Side-chain replacements in a nanobody against dynein light chain

The target is dynein light chain from Heterotrichida: MSGVKLLVVDMEEQVQQYAIQSVTNAFESNRSERDIAANIKRDFDQKYDKVWNVVVGRDFGSHVVYQTKQYIFLSYNENTYILIWKSN

The binder starts as this nanobody, numbered sequentially along its chain: QVQLVESGGGSVQPGGSLRLSCVVSGYTVSDASNGWFRQVPGKGLEWVSGISSGGGRKYYADSVKGRFTISQDNAKNTVYLQMNSLKPEDTAMYYCAAYGVGIGRILSRIYWGKGTQVTVSS

The predicted pose of the binder on its target:
Amino acid sequence: MSGVKLLVVDMEEQVQQYAIQSVTNAFESNRSERDIAANIKRDFDQKYDKVWNVVVGRDFGSHVVYQTKQYIFLSYNENTYILIWKSN
Amino acid sequence: QVQLVESGGGSVQPGGSLRLSCVVSGYTVSDASNGWFRQVPGKGLEWVSGISSGGGRKYYADSVKGRFTISQDNAKNTVYLQMNSLKPEDTAMYYCAAYGVGIGRILSRIYWGKGTQVTVSS
Repeated sequence: MSGVKLLVVDMEEQVQQYAIQSVTNAFESNRSERDIAANIKRDFDQKYDKVWNVVVGRDFGSHVVYQTKQYIFLSYNENTYILIWKSN
Repeated sequence: QVQLVESGGGSVQPGGSLRLSCVVSGYTVSDASNGWFRQVPGKGLEWVSGISSGGGRKYYADSVKGRFTISQDNAKNTVYLQMNSLKPEDTAMYYCAAYGVGIGRILSRIYWGKGTQVTVSS
């Protein structure tokens, strides 16, 4: 079963569902955090209008400017964190 | 404690129909977004359908539009997926999920059922 948790959400429900799919598949098919982030970014840039940003890591702080409804913060297996956003 | 239990899977021939049920507990079904995902062993997770908190909006993946219908019954605290015109490519483990941000309530994690198998073959 997918180990995704939604931590902070400012995103439409359909897009949240896509994020769950994209994050789960990226972690199941990729080996490095860089490759995971690239895969998620590619998925979002292809599915929705460009340009999306993705950070994947075990421990980071963040402060970003984002378009309303284009921001989601997730964890995978409670030890790896993913930030997805679209800047203004 | 939040719990989701799927049922209604089984084997069916192409063109057949099945109705999946997801009985939820630990929250009221209309207070969260609920959805169906599926996975074929060795392949990625695929989102199938979703229904918004409050039940007003329903969403479908392009691969199932016109064949599948999501609904919910608030009295039974249950989400349904009616699957018609089934194809061999619909064969998968189907999972019910609950998630989303509701007014005054936030499900901060995704809750998953254990899945129910759907097999479409002649």

All structures and binding changes here come from a computational model assessing predicted interfaces, not from measurement.

Q: The first variant carries Y59R in the binder's CDR2, where tyrosine rests against target Q14. In the computational model, does this tighten or loosen the complex?

A: It loosens the modelled complex, so the starting design remains the parent sequence. No reliable pose emerges, which leaves the cause uncertain, though a flexible, charged arginine may be a poor substitute for the flat ring.

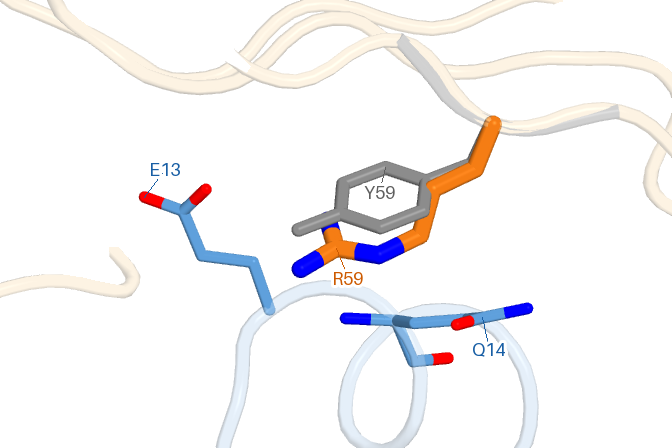
Y59R laid onto the earlier pose near target E13 and Q14, with the old side chain gray, the new one orange and target residues blue. Here and below, any dashes link polar atoms that lie close in one sampled model; some don't hold up in repeat predictions, and the text doesn't count them.

Q: Binder I110, in CDR3, lies against target V4, L6 and I20. Is the interaction likely to be reinforced by I110N?

A: No, likely undermined, and the replacement is dropped. The variant cannot be placed with confidence, but all three target residues are hydrophobic, and a polar amide probably suits them poorly.

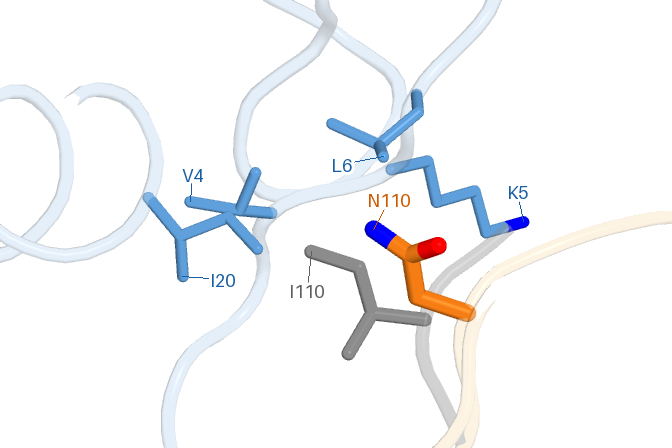
I110N laid onto the earlier pose, with target V4, K5, L6 and I20.

Q: Binder S52, in CDR2, only grazes target E13. Is S52Y predicted to be deleterious to binding?

A: Yes, it is predicted to be deleterious, and serine stays. The pose is too uncertain to read contacts from; there may be too little room for a ring.

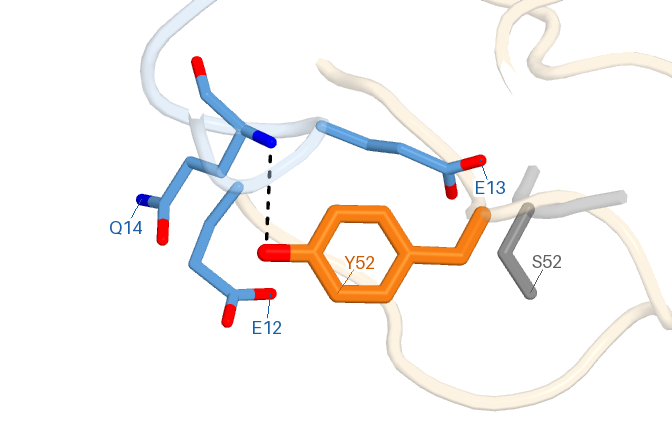
S52Y beside target E12, E13 and Q14.

Q: The next CDR2 residue, S53, also just brushes target E13. Does S53R tighten or loosen the modelled complex?

A: It tightens the modelled complex, and S53R enters the parent sequence. Arginine still makes only marginal contact with E13, while binder Y99 gains packing on target L6. A positive charge near the target's acidic E12 and E13 may help, although R53 forms no salt bridge.

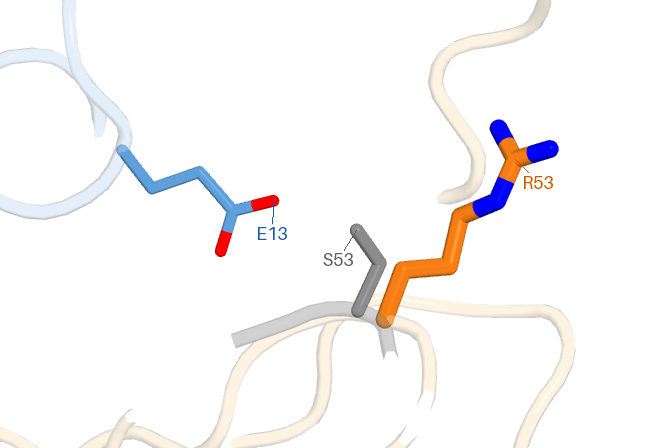
S53R beside target E13.

Q: Y59N puts a small amide in place of the CDR2 ring that meets target Q14. Is it likely to reinforce the interaction?

A: No, the interaction is likely left as is, and Y59 is retained. Asparagine still packs against Q14, and binder R57 gains a salt bridge with target E12, which may offset the loss of the ring.

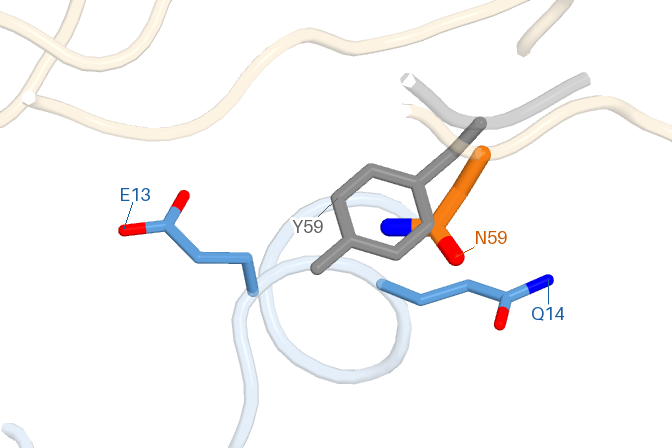
Y59N with target E13 and Q14.

Q: In the parent sequence, CDR3 residue I110 contacts target V4 and I20. Is I110T expected to be deleterious to binding?

A: Yes, deleterious in the model, so isoleucine stays. Threonine gives up the packing and hydrogen-bonds to the backbone of V4, including through its own backbone. Together with I110N, this suggests that covering the hydrophobic patch is worth more than adding polar bonds.

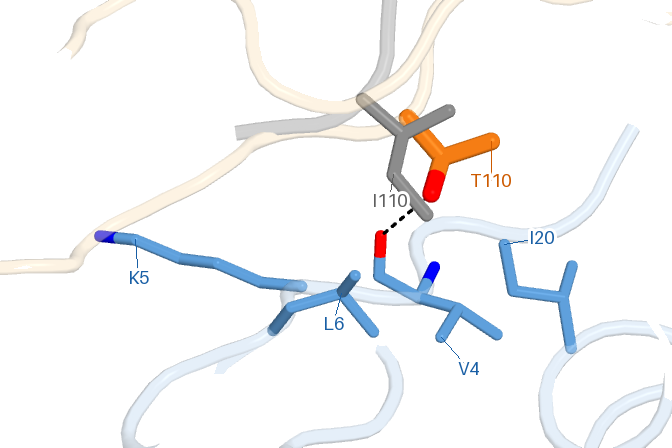
I110T with target V4, K5, L6 and I20.

Q: Binder L107, in CDR3, leans on target L7. In the model, does L107E tighten or loosen the complex?

A: It tightens the predicted complex greatly, and L107E joins S53R in the parent sequence. The glutamate has no lasting contact with the target, so contacts do not explain the gain. Longer-range attraction to target K5 or a change in loop shape is possible.

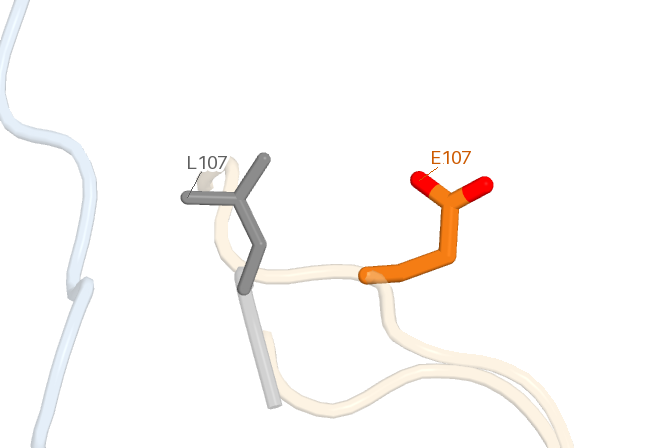
L107E, with the old binder laid onto the new pose and no target residue close enough to draw.

Q: Neighbouring I106 in CDR3 has no stable contact with the target. Is the interaction likely to be reinforced by I106G?

A: No, likely undermined, and I106 is kept. Glycine has no stable contact either, while the hydrogen bond from binder Y99 moves from target Q16 to Q17. Glycine may make the loop too flexible to hold its other residues in place.

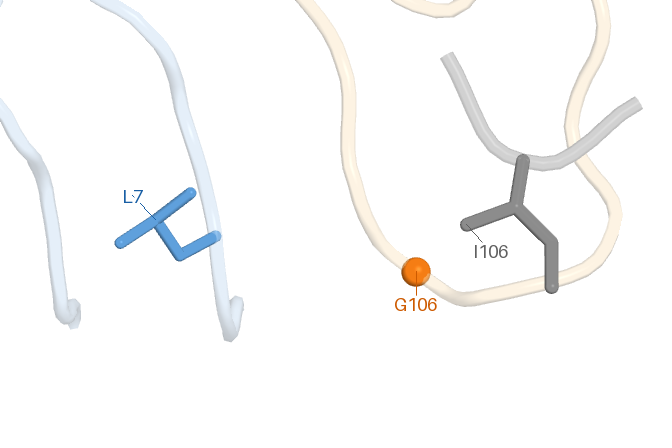
I106G near target L7, with the old binder laid onto the new pose.

Q: CDR3 residue R109 lies along target K5. Is R109T predicted to be deleterious to binding?

A: Yes, predicted binding suffers, and arginine stays. Threonine hardly reaches K5, binder S108 loses its packing on target L6, and binder W112 loses its hydrogen bond to the backbone of target S2. A long side chain may seat this stretch better than a short, branched one.

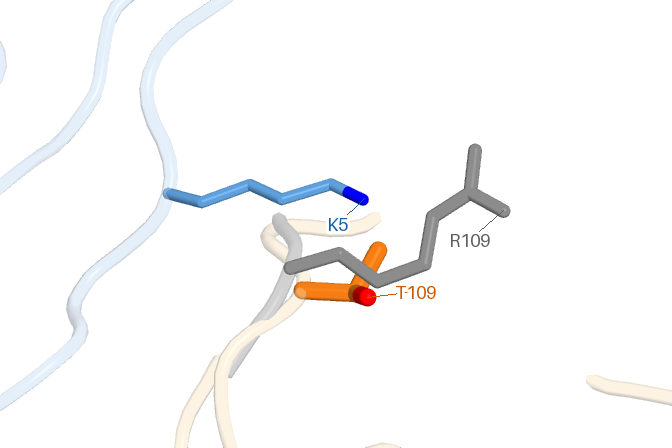
R109T beside target K5.

Q: Y59N returns, again replacing the CDR2 ring at target Q14, now in a parent sequence containing L107E. Does it tighten or loosen the modelled complex?

A: It loosens the modelled complex and is set aside. Asparagine keeps the Q14 contact and binder E107 gains packing on target L7, but binder S108 no longer packs against target L6. A replacement that is neutral in one background can be costly in another.

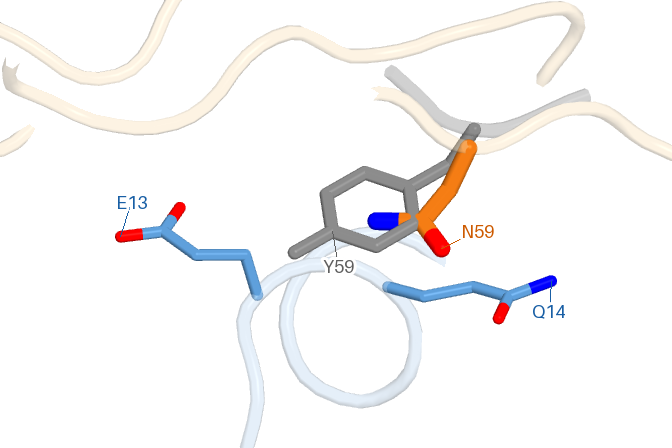
Y59N in the L107E background, with target E13 and Q14.

Q: Y59Q substitutes a longer amide for the same binder tyrosine next to target Q14. Is it likely to reinforce the interaction?

A: No, the interaction is likely undermined severely, and tyrosine stays. Glutamine still meets Q14, but binder Y99 loses its hydrogen bond to target Q16, and binder S108 its packing on target L6. Touching Q14 seems insufficient; the ring may also help orient the binder.

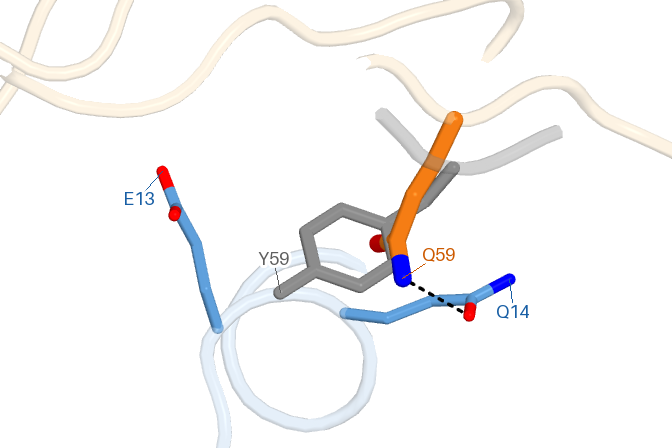
Y59Q with target E13 and Q14.

Q: Binder G50, in CDR2, is scarcely in contact with target Q17. Is G50S expected to be deleterious to binding?

A: Yes, strongly deleterious in the prediction, so glycine remains. Serine presses against Q17, and binder Y99 switches its hydrogen bond from target Q16 to Q17. Binder W47 loses packing on target Q21, and binder R53 loses a backbone hydrogen bond to target E13. Even a small side chain here probably disturbs the fit against the helix.

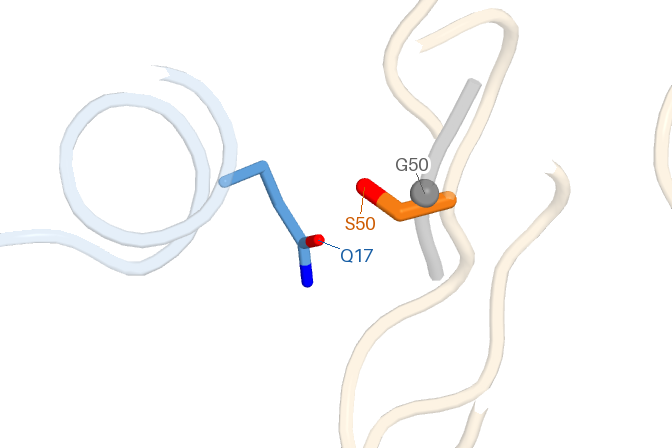
G50S beside target Q17.

Q: CDR3 residue Y99 sits against target L6, Q16, Q17 and I20 and hydrogen-bonds to Q16. In the model, does Y99L tighten or loosen the complex?

A: It tightens the modelled complex, and Y99L is added to the parent sequence. Leucine keeps the same packing partners without the hydrogen bond. Binder S33 now packs on target E13 and hydrogen-bonds to Q17 instead of E13, and binder F37 gains contact with Q17. Binder S108 loses packing on L6, and binder W112 its bond to the backbone of target S2. The smaller hydrophobic side chain may let the target helix settle closer.

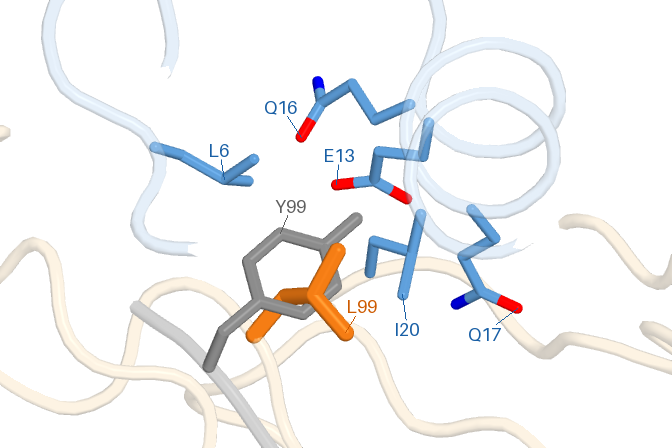
Y99L among target L6, E13, Q16, Q17 and I20.

Q: CDR3 residue S108 shares a backbone-to-backbone hydrogen bond with target L6. Is the interaction likely to be reinforced by S108T?

A: No, likely left as is, and the parent sequence keeps serine. Threonine preserves the bond and adds packing on L6. The main-chain pairing, which either residue supplies, appears to be what matters.

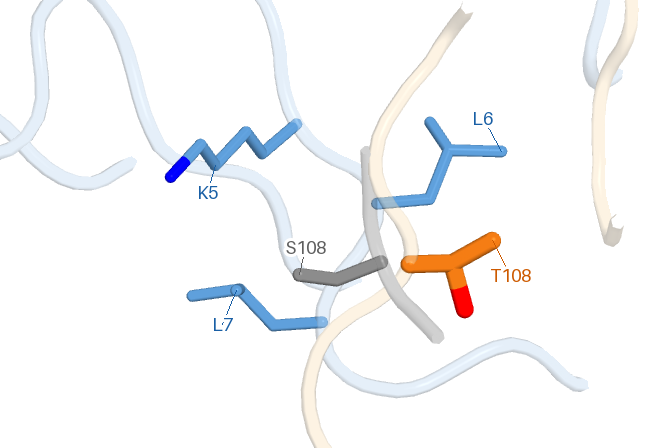
S108T with target K5, L6 and L7.

Q: Binder S33, in CDR1, touches target E13 and hydrogen-bonds to target Q17. Is S33K predicted to be deleterious to binding?

A: Yes, predicted binding falls sharply, and serine is retained. Lysine still touches E13 but forms no salt bridge, and it bonds to target Q16 instead of Q17. Backbone hydrogen bonds from binder N34 to Q17 and binder R53 to E13 disappear. The long side chain probably disrupts a close-fitting polar network.

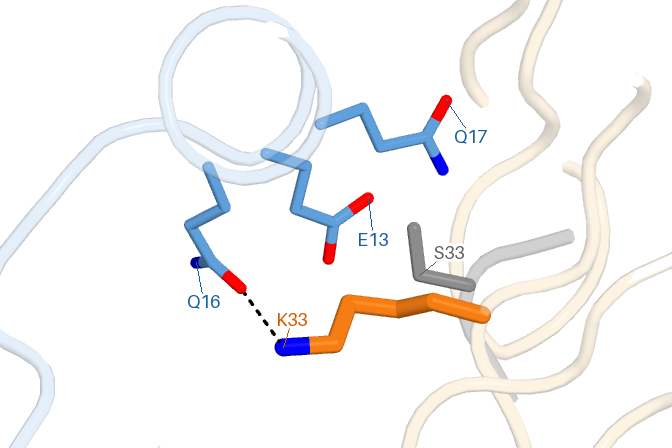
S33K with target E13, Q16 and Q17.

Q: G50F places an aromatic ring at the CDR2 glycine that skims target Q17. Does it tighten or loosen the modelled complex?

A: It loosens the modelled complex and is discarded. Phenylalanine contacts target E13, Q14 and Q17, but binder S33 loses its packing on E13, and both S33 and binder N34 lose their hydrogen bonds to Q17. As with G50S, filling this space seems to displace more useful contacts.

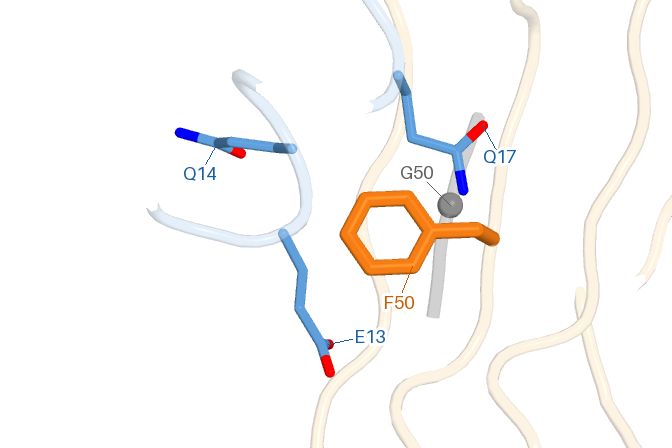
G50F with target E13, Q14 and Q17.

Q: CDR3 residue R105 makes only glancing contact with target V9. Is the interaction likely to be reinforced by the charge reversal R105D?

A: No, likely left as is, so arginine stays. Aspartate has no persistent target contact, which suggests that charge matters little at this peripheral position.

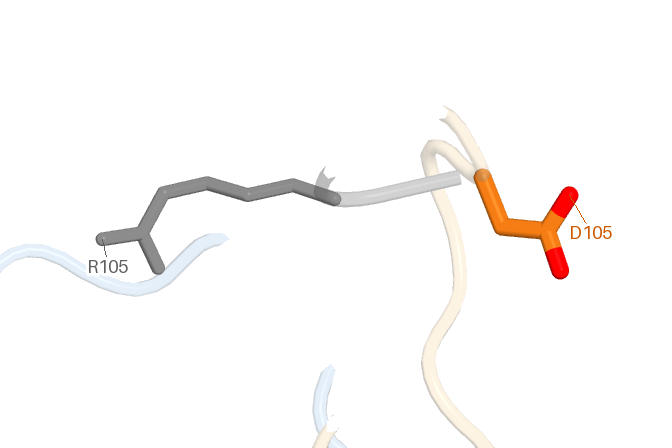
R105D, with the old binder laid onto the new pose and no target residue close enough to draw.

Q: In the current parent sequence, CDR3 residue R109 only brushes target K5. Is R109K expected to be deleterious to binding?

A: No, it is predicted to be neutral, and the parent sequence stands. Lysine touches K5 just as lightly. Unlike threonine, it preserves both length and positive charge, either of which may explain the tolerance.

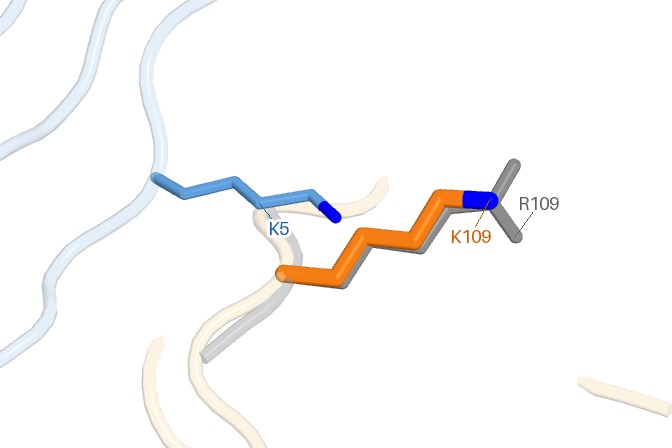
R109K beside target K5.

The best design combines S53R, L107E and Y99L, has a confidently modelled interface and is predicted to bind far better than the start: QVQLVESGGGSVQPGGSLRLSCVVSGYTVSDASNGWFRQVPGKGLEWVSGISRGGGRKYYADSVKGRFTISQDNAKNTVYLQMNSLKPEDTAMYYCAALGVGIGRIESRIYWGKGTQVTVSS

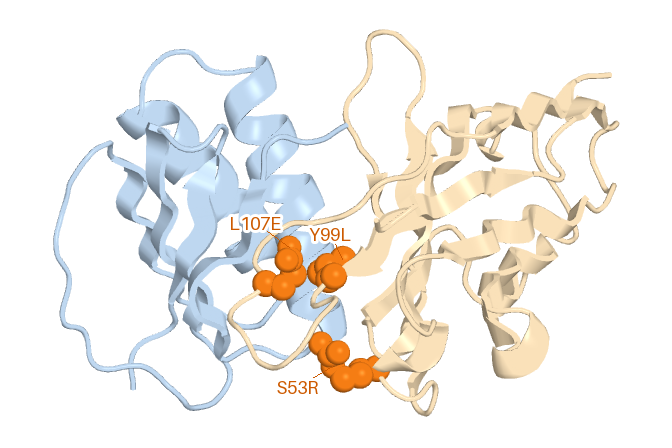
The final complex, with the target pale blue, the binder pale orange and the side chains from S53R, Y99L and L107E as orange spheres.

The predictions favor a binder that covers both the target strand around V4 to L7 and the helix beginning at E13. Between them, hydrophobic binder residues L99 and I110 cover target L6 and I20, while serine or threonine at binder position 108 pairs with the strand's backbone. Framework residues F37, L45, W47, Y95 and W112 contact the target's helix and N-terminus, though no variant tests them.

Along the helix, the model prefers a binder with small serines at 33 and 52, glycine at 50, arginine at 53 and tyrosine at 59, and binder R57 forms a salt bridge with target E12. In CDR3 it favors glutamate at 107, for reasons the contacts leave open, and a long basic residue at 109. It disfavors polar side chains at 110, glycine at 106, loss of the ring at 59, and added bulk at 33, 50 or 52, even where that bulk makes new contacts.